# Antibody Fv variants against a Burkholderiaceae immunity protein

The target was Immunity protein 50 of a polymorphic toxin system, from Burkholderiaceae.

Target sequence: MLAKWNKFHDWYLDRLTLGPNEEPRELILGLYRGNERVDVTFEGVTCFNLEHLGLLNIVYGIKIIEEVDKNYEVVIASLNKGERLSMRKGATVAFMYSSLGAELAIEFDSLRIESV

Starting Fv, numbered sequentially along each chain: VH: EVQLLESGGGLVQPGGSLRLSCAASGFTFSNYAMSWVRQAPGKGLEWVSSISHSGGTIYYADSVKGRFTISRDNSKNTLYLQMNSLRAEDTAVYYCARGGSYGSRYNLGLQVWGQGTTVTVSS VL: QAVLTQPASLSASPGASASLTCTLRSGLVVEYIPIYWYQQKPGSPPQYLLRYLSETNKQQGSGVPSRFSGSKDASANAGILLISGLQSEDEADYYCMIRLSGKWVFGGGTKLTVL

Co-folded model of the target and the binder:
Amino acid sequence: MLAKWNKFHDWYLDRLTLGPNEEPRELILGLYRGNERVDVTFEGVTCFNLEHLGLLNIVYGIKIIEEVDKNYEVVIASLNKGERLSMRKGATVAFMYSSLGAELAIEFDSLRIESV
Amino acid sequence: EVQLLESGGGLVQPGGSLRLSCAASGFTFSNYAMSWVRQAPGKGLEWVSSISHSGGTIYYADSVKGRFTISRDNSKNTLYLQMNSLRAEDTAVYYCARGGSYGSRYNLGLQVWGQGTTVTVSS
Amino acid sequence: QAVLTQPASLSASPGASASLTCTLRSGLVVEYIPIYWYQQKPGSPPQYLLRYLSETNKQQGSGVPSRFSGSKDASANAGILLISGLQSEDEADYYCMIRLSGKWVFGGGTKLTVL
């Protein structure tokens, strides 16, 4: 599945949509490369922390957090800075690494990708 | 020993009501989300409703929303399902299942199940 | 389109292996979604088998034999329950489950027959 998009390596982030403002919540990333555009939707979001959002944002990758990852504790620490409005736990945690700009730690239930 | 024990099932006419209970023991009930899952005769599993450890967050399947009410009493270690406006398609075995713990990093799913209680909705 | 699709039945011989598939609806991305697996024998409640996200993020249910394992086929957008060394007691219904926007969703189930 992710091989089709090369884990979004060298894709540009130019849209962020949060909502609805009630559970279950979503966060949508608008990504593009050339003429190809996708929406990456995190569903059932329970917590996220977004840092370094700039005028230009270039994704390195979007990865599941794994305990063997050398950056695991840093990503969890980043996630723990985020707001929680309930004690509900999401099903998994991912992070978006960037070559430039926005970095995201996010806890959520599922993820879908849609071509726009 | 971790146990979940459902009760309150029975035969009821369409349009009637029943209240199911699930008595929990062997664990700290107030640390866990809880769910009801049902299974119609000869059919697969269908999630019905979930409630967070504190009762502050509740979800329902579309098929029961507006008719069923999930609740819990943490002082009595008991989960409830109030079922109103019952229909023939609500006929099923109803299972109580223990969901995710407050202390877990990830939601580990529905790992502990009761034996179920049978609800039959028939004229 | 159903959220999770499982074949209705599967047969395999004792001692062989079985692969039970759970295909996610188009758009959902199996690589990012933990798959939970359950076994149910006639007249009994479901029993938790395992949760699989990746080889480094998985969890076996208490008392579940190691011959039960999870995997994924990303090209098919599917979770897989692998059962090796099939025994007659493995004859059961098997359900996959995921969490979707705060709700639990089950597949339709696969009846495994061991002949």

All structures and binding effects described here were computed, not measured.

## Heavy-chain loops and light-chain CDR-L1

Heavy-chain Y59K with heavy-chain N107F was predicted to weaken binding greatly relative to the starting design, the initial baseline. Heavy-chain Tyr59 had hydrogen-bonded to target Glu23 and rested against target Arg88, while heavy-chain Asn107 had bonded backbone to backbone with target Gly90. The mutant could not be placed reliably on the target, and neither mutation could be blamed separately.

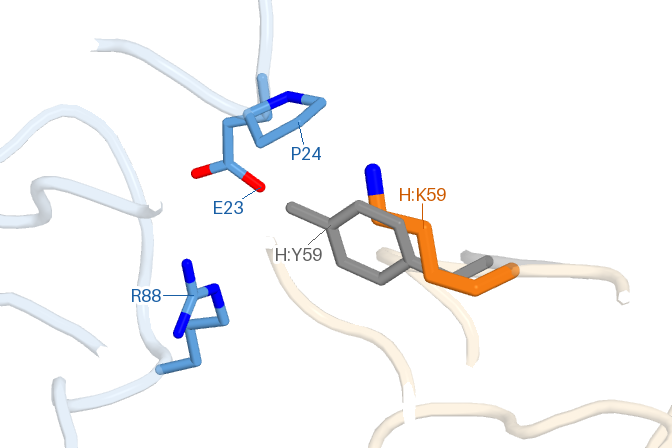
Heavy-chain Y59K near target Glu23, Pro24 and Arg88, with the old side chain gray, the new one orange and target residues blue. Throughout, dashed lines are the polar contacts of just the one model drawn; the text follows the consensus of the predictions, so the two can differ.

For the mutant combining heavy-chain S104P and light-chain V29E, predicted binding strength shrank sharply. Heavy-chain Ser104 had made a backbone hydrogen bond with target Lys89. Light-chain Val29 had nestled among target Met1, Leu2, Leu111, Arg112 and Ile113, pairing its backbone with that of Leu111. No dependable complex emerged. Proline may have distorted its loop, or glutamate may have been costly to bury in such nonpolar surroundings.

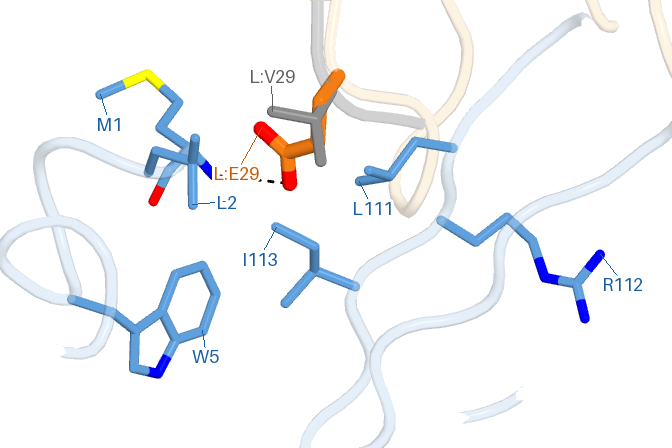
Light-chain V29E among target Met1, Leu2, Trp5, Leu111, Arg112 and Ile113.

Against the target, light-chain Y32N performed worse than the baseline in the predictions. The tyrosine had lain against target Leu2, Ile62, Ile64 and Leu111 and hydrogen-bonded to the Ile62 backbone. Asparagine kept no consistent contact, and the Fv sat differently on the target. A short polar side chain probably could not cover this hydrophobic patch.

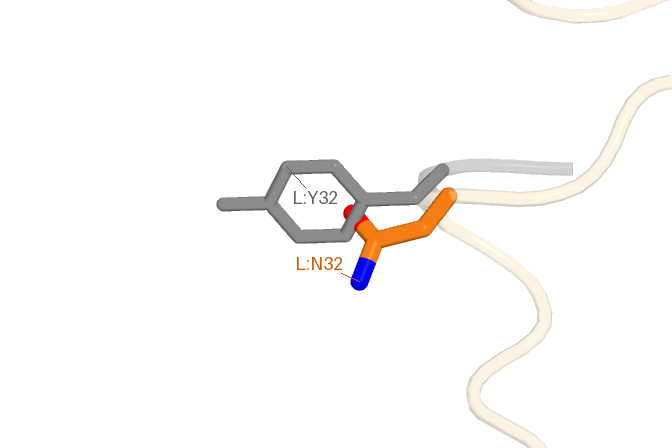
Light-chain Y32N, with the earlier binder superimposed on the mutant's pose.

## Light-chain CDR-L3 and the surrounding loops

Heavy-chain H53S with light-chain R99Y was expected to weaken binding severely. Heavy-chain His53 had touched target Met87. Light-chain Arg99 had formed a salt bridge with target Asp109, although it also lay near the positive charge of target Arg88. The mutant's placement was uncertain, so the loss could have come from either site.

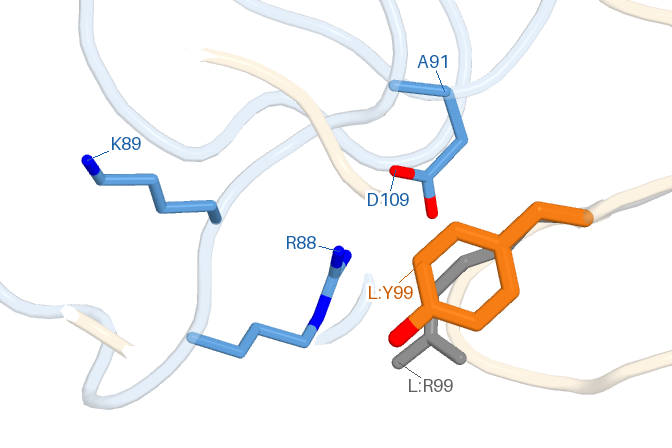
Light-chain R99Y beside target Arg88, Lys89, Ala91 and Asp109.

Light-chain V29S greatly weakened modelled binding and left no trustworthy arrangement of the complex. Serine could in principle have kept the backbone bond to target Leu111, but it offered little to replace valine's packing against target Leu2, Leu111 and Ile113. This suggested that the nonpolar side chain itself mattered, consistent with the earlier mutant containing V29E.

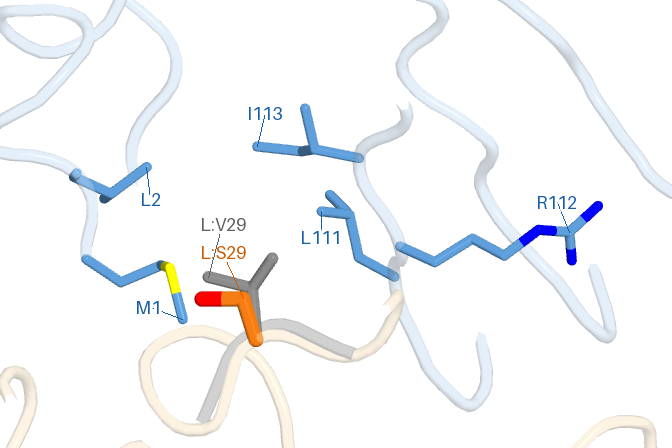
Light-chain V29S overlaid on the baseline pose, with target Met1, Leu2, Leu111, Arg112 and Ile113.

With heavy-chain R105V and light-chain E31I together, computed binding strength fell steeply. Heavy-chain Arg105 had lain along target helix residues Tyr72 and Ile76, hydrogen-bonding to the tyrosine. Light-chain Glu31 had touched target Met1 and Leu2 and hydrogen-bonded to their backbone. Neither replacement side chain could form such bonds, but without a reliable structure or single mutants the cause stayed unresolved.

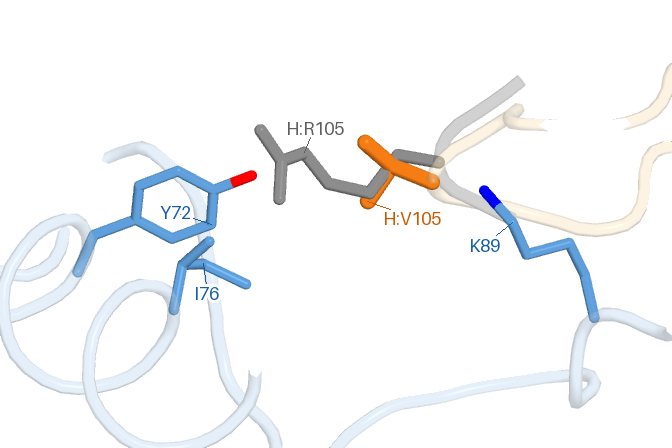
Heavy-chain R105V overlaid on the baseline pose, with target Tyr72, Ile76 and Lys89.

The light-chain R99W mutant was predicted to perform far worse than the baseline, and no convincing binding mode appeared. Tryptophan could not reproduce the arginine's salt bridge to target Asp109, and its rigid ring may have been too bulky for a site that had held a flexible chain. Crowding would also fit the mutant containing R99Y.

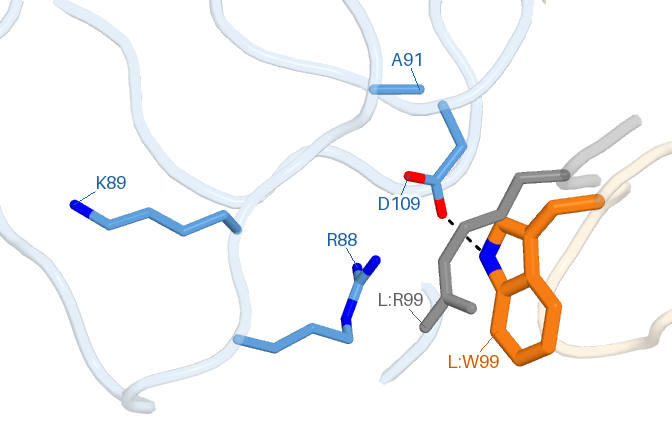
Light-chain R99W beside target Arg88, Lys89, Ala91 and Asp109.

The calculations suggested that light-chain Y32I weakened binding drastically. The tyrosine had covered target Leu2, Ile62, Ile64 and Leu111, whereas the mutant had no well-defined position. Hydrophobicity alone was apparently insufficient: isoleucine, shorter and branched close to the backbone, may have lacked the necessary reach or shape.

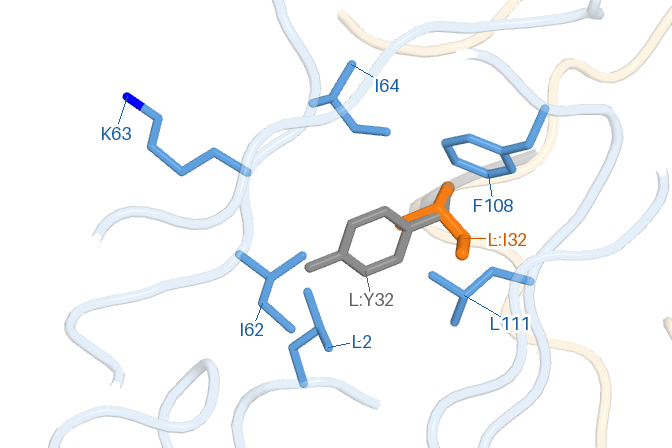
Light-chain Y32I overlaid on the baseline pose, with target Leu2, Ile62, Ile64, Phe108 and Leu111.

Light-chain S101D was predicted to impair binding severely. The serine had rested against target Pro24, and the mutant gave no credible complex to compare. With target Glu43 and Asp109 nearby, repulsion of the added negative charge was a plausible cause.

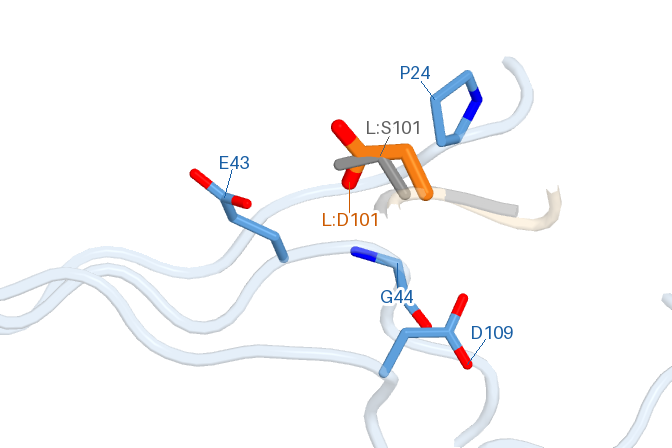
Light-chain S101D near target Pro24, Glu43, Gly44 and Asp109.

## The surface around target Glu23, Arg88 and Asp109

For heavy-chain Y59E, predicted binding strength grew substantially, and this mutant became the baseline. The tyrosine's hydrogen bond to target Glu23 and its packing against target Arg88 disappeared, leaving the glutamate near the like charge of Glu23. Elsewhere, light-chain Arg99 gained a backbone hydrogen bond with target Ser110, while light-chain Val29 and Asn77 lost touch with target Met1. These contacts did not explain so large a gain. Longer-range attraction to target Arg88 was conceivable, but no salt bridge appeared.

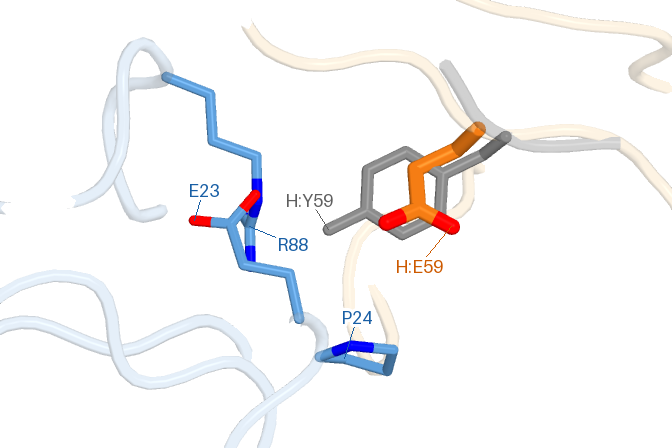
Heavy-chain Y59E near target Glu23, Pro24 and Arg88.

Light-chain R99L performed better than the new baseline in the predictions and was carried forward with heavy-chain Y59E. Leucine kept the arginine's packing against target Ala91 and Asp109 but gave up the salt bridge and the backbone bond with target Ser110. Light-chain Ser101 also lost a hydrogen bond to target Glu43. Removing a positive charge beside target Arg88 may have outweighed these losses. Since the salt bridge was dispensable here, bulk or shape seemed the likelier problem with the aromatic replacements.

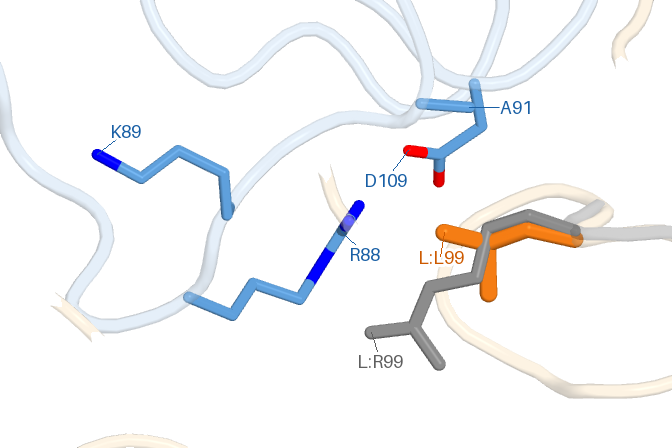
Light-chain R99L beside target Arg88, Lys89, Ala91 and Asp109.

The expected effect of light-chain S101L was weaker binding. Leucine retained the serine's contact with target Pro24 and reached target Glu26 and Glu43, while light-chain Val29 lost contact with target Arg112. The added packing put a nonpolar group against carboxylates, probably hindering their hydration. Together with S101D, this pointed to a preference for a small, neutral residue.

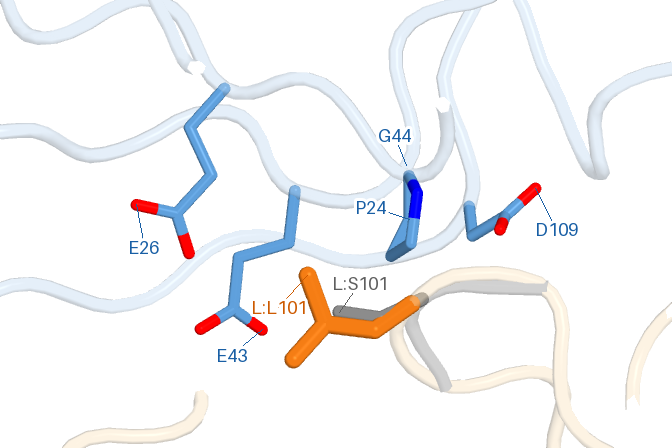
Light-chain S101L near target Pro24, Glu26, Glu43 and Asp109.

Light-chain G102R sharply reduced computed binding. The glycine had made a backbone hydrogen bond with target Asp109, and the mutant could not be positioned with any certainty. Arginine may have found no room, or the loop may have needed a backbone shape that favors glycine.

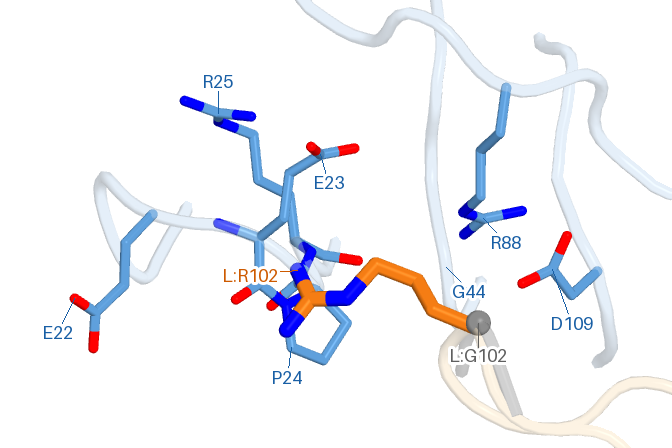
Light-chain G102R overlaid on the baseline pose, with target Glu22, Glu23, Pro24, Arg25, Arg88 and Asp109.

For heavy-chain T57I paired with light-chain L28K, modelled binding strength dropped far below the baseline. Heavy-chain Thr57 had hydrogen-bonded to target Glu23 and the backbone of target Met87, and had touched target Arg88. Isoleucine merely packed against the first two. Light-chain Leu28 had only grazed the target, whereas lysine formed a salt bridge with target Glu43, close to the positive charge of target Arg112. Light-chain Ser101 gained a backbone bond with target Asp109, and light-chain Asn77 lost a contact with target Met1 that had returned with R99L. Losing the threonine's hydrogen bonds was a plausible cause, but neither mutation was tested alone.

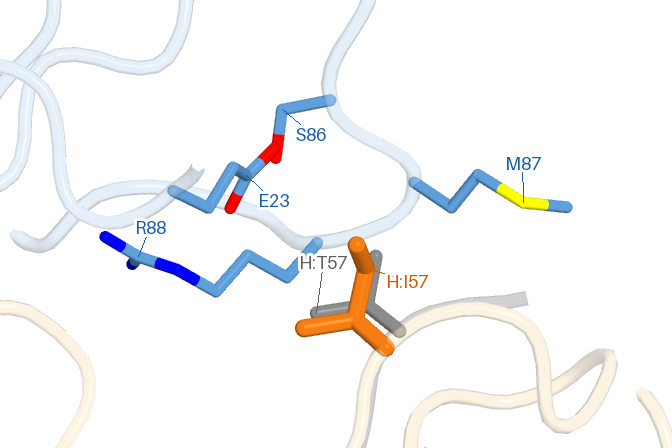
Heavy-chain T57I beside target Glu23, Ser86, Met87 and Arg88.

## The light chain along the target's strands

Light-chain Y32F with light-chain L100R was predicted to outperform the baseline, and both mutations were kept. Phenylalanine lost the hydrogen bond to the target Ile62 backbone, but preserved the tyrosine's packing and extended it to target Lys63 and Ala94. Light-chain Leu100 had made only glancing contact, whereas arginine formed a salt bridge with target Glu43 despite lying near target Arg112. Heavy-chain His53 gained a hydrogen bond to the target Met87 backbone, and heavy-chain Tyr102 gained packing against target Met87 and Arg88. Either mutation, or both, could have supplied the benefit.

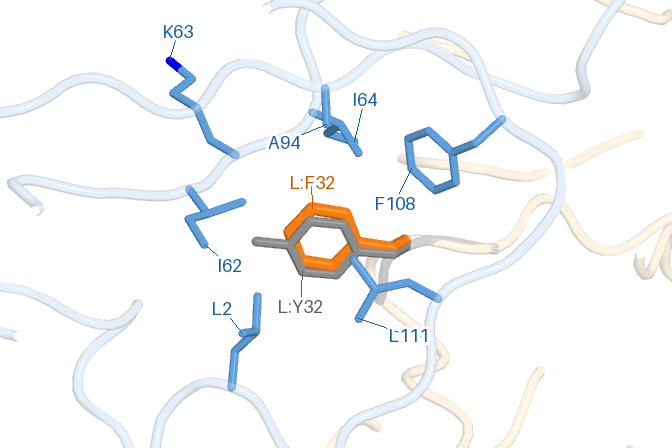
Light-chain Y32F among target Leu2, Ile62, Lys63, Ile64, Ala94 and Leu111.

Light-chain P34V was expected to leave binding about unchanged and was not adopted. Proline had touched target Ala91 and Thr92, while valine reached only Ala91. Heavy-chain Tyr106 lost its packing against target Thr92, and heavy-chain Asn107 its backbone bond with target Gly90. In exchange, heavy-chain Arg105 and Tyr106 engaged target Glu67, and light-chain Phe32 reached target Phe108. The gains and losses may have roughly cancelled.

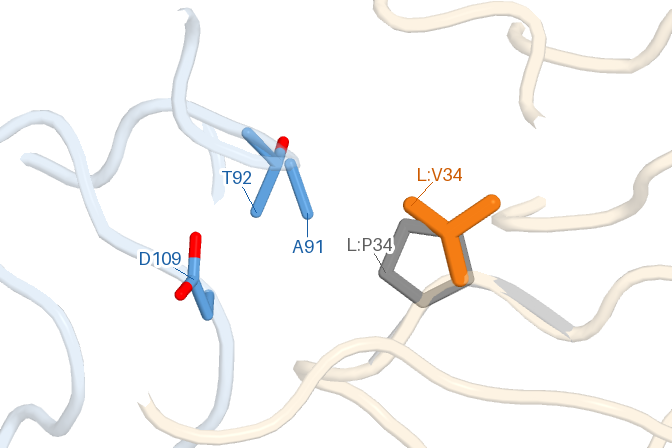
Light-chain P34V beside target Ala91, Thr92 and Asp109.

Light-chain F32M had essentially no effect on predicted binding, so phenylalanine stayed. Methionine kept contact with target Leu2, Ile64 and Leu111 but not with target Ile62, Lys63 or Ala94. An aromatic ring therefore seemed unnecessary. Given the asparagine and isoleucine results, the likelier requirement was a largely nonpolar side chain long enough to reach the patch.

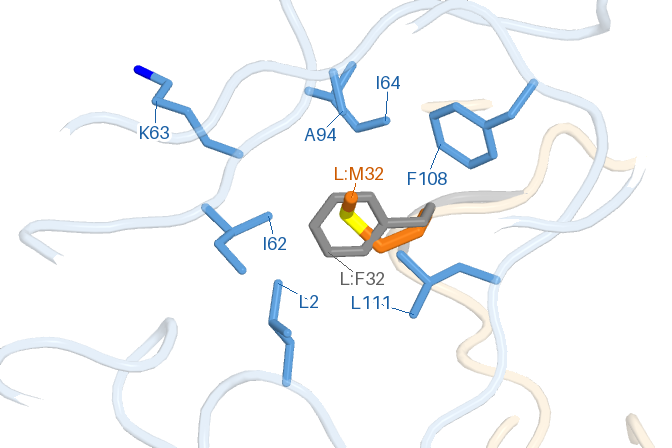
Light-chain F32M among target Leu2, Ile62, Lys63, Ile64, Ala94 and Leu111.

## The whole interface

The best design overall carried heavy-chain Y59E and light-chain Y32F, R99L and L100R. It was predicted to bind far better than the starting Fv, and its interface was modelled with confidence.

Final sequence: VH: EVQLLESGGGLVQPGGSLRLSCAASGFTFSNYAMSWVRQAPGKGLEWVSSISHSGGTIEYADSVKGRFTISRDNSKNTLYLQMNSLRAEDTAVYYCARGGSYGSRYNLGLQVWGQGTTVTVSS VL: QAVLTQPASLSASPGASASLTCTLRSGLVVEFIPIYWYQQKPGSPPQYLLRYLSETNKQQGSGVPSRFSGSKDASANAGILLISGLQSEDEADYYCMILRSGKWVFGGGTKLTVL

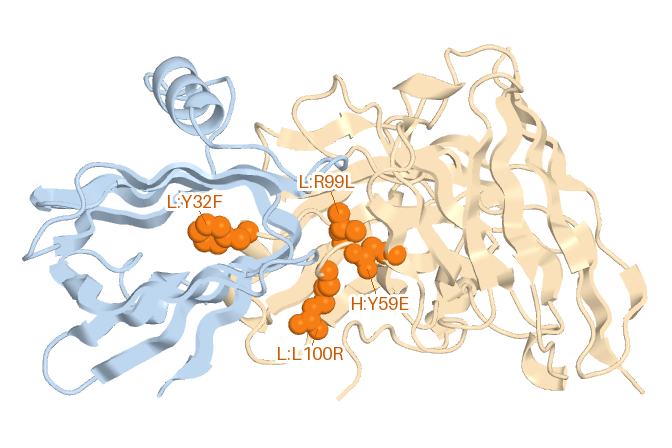
The whole final complex, with the target pale blue, the binder pale orange and side chains that differ from the start as orange spheres.

The predictions favored a nonpolar grip from CDR-L1. Light-chain position 29 suited valine, with its backbone paired to target Leu111. Light-chain position 32 suited phenylalanine or methionine, and also accepted tyrosine, against target Leu2, Ile64 and Leu111. In light-chain CDR-L3, the preferred residues were a moderate-sized aliphatic leucine at 99, a small neutral serine at 101 and glycine at 102. Light-chain Arg100, facing target Glu43, was supported only in combination with Y32F.

On the heavy chain, the predictions strongly favored glutamate at 59, for reasons the contacts left open. The best design also kept hydrogen bonds from heavy-chain His53, Thr57, Ser104 and Asn107 to the target loop spanning Met87 to Gly90, although these positions were mutated only in double mutants.

The predictions argued against polar side chains at light-chain 29, short polar or beta-branched ones at light-chain 32, bulky aromatics at light-chain 99, acidic or larger nonpolar ones at light-chain 101, and a large charged residue in place of light-chain Gly102.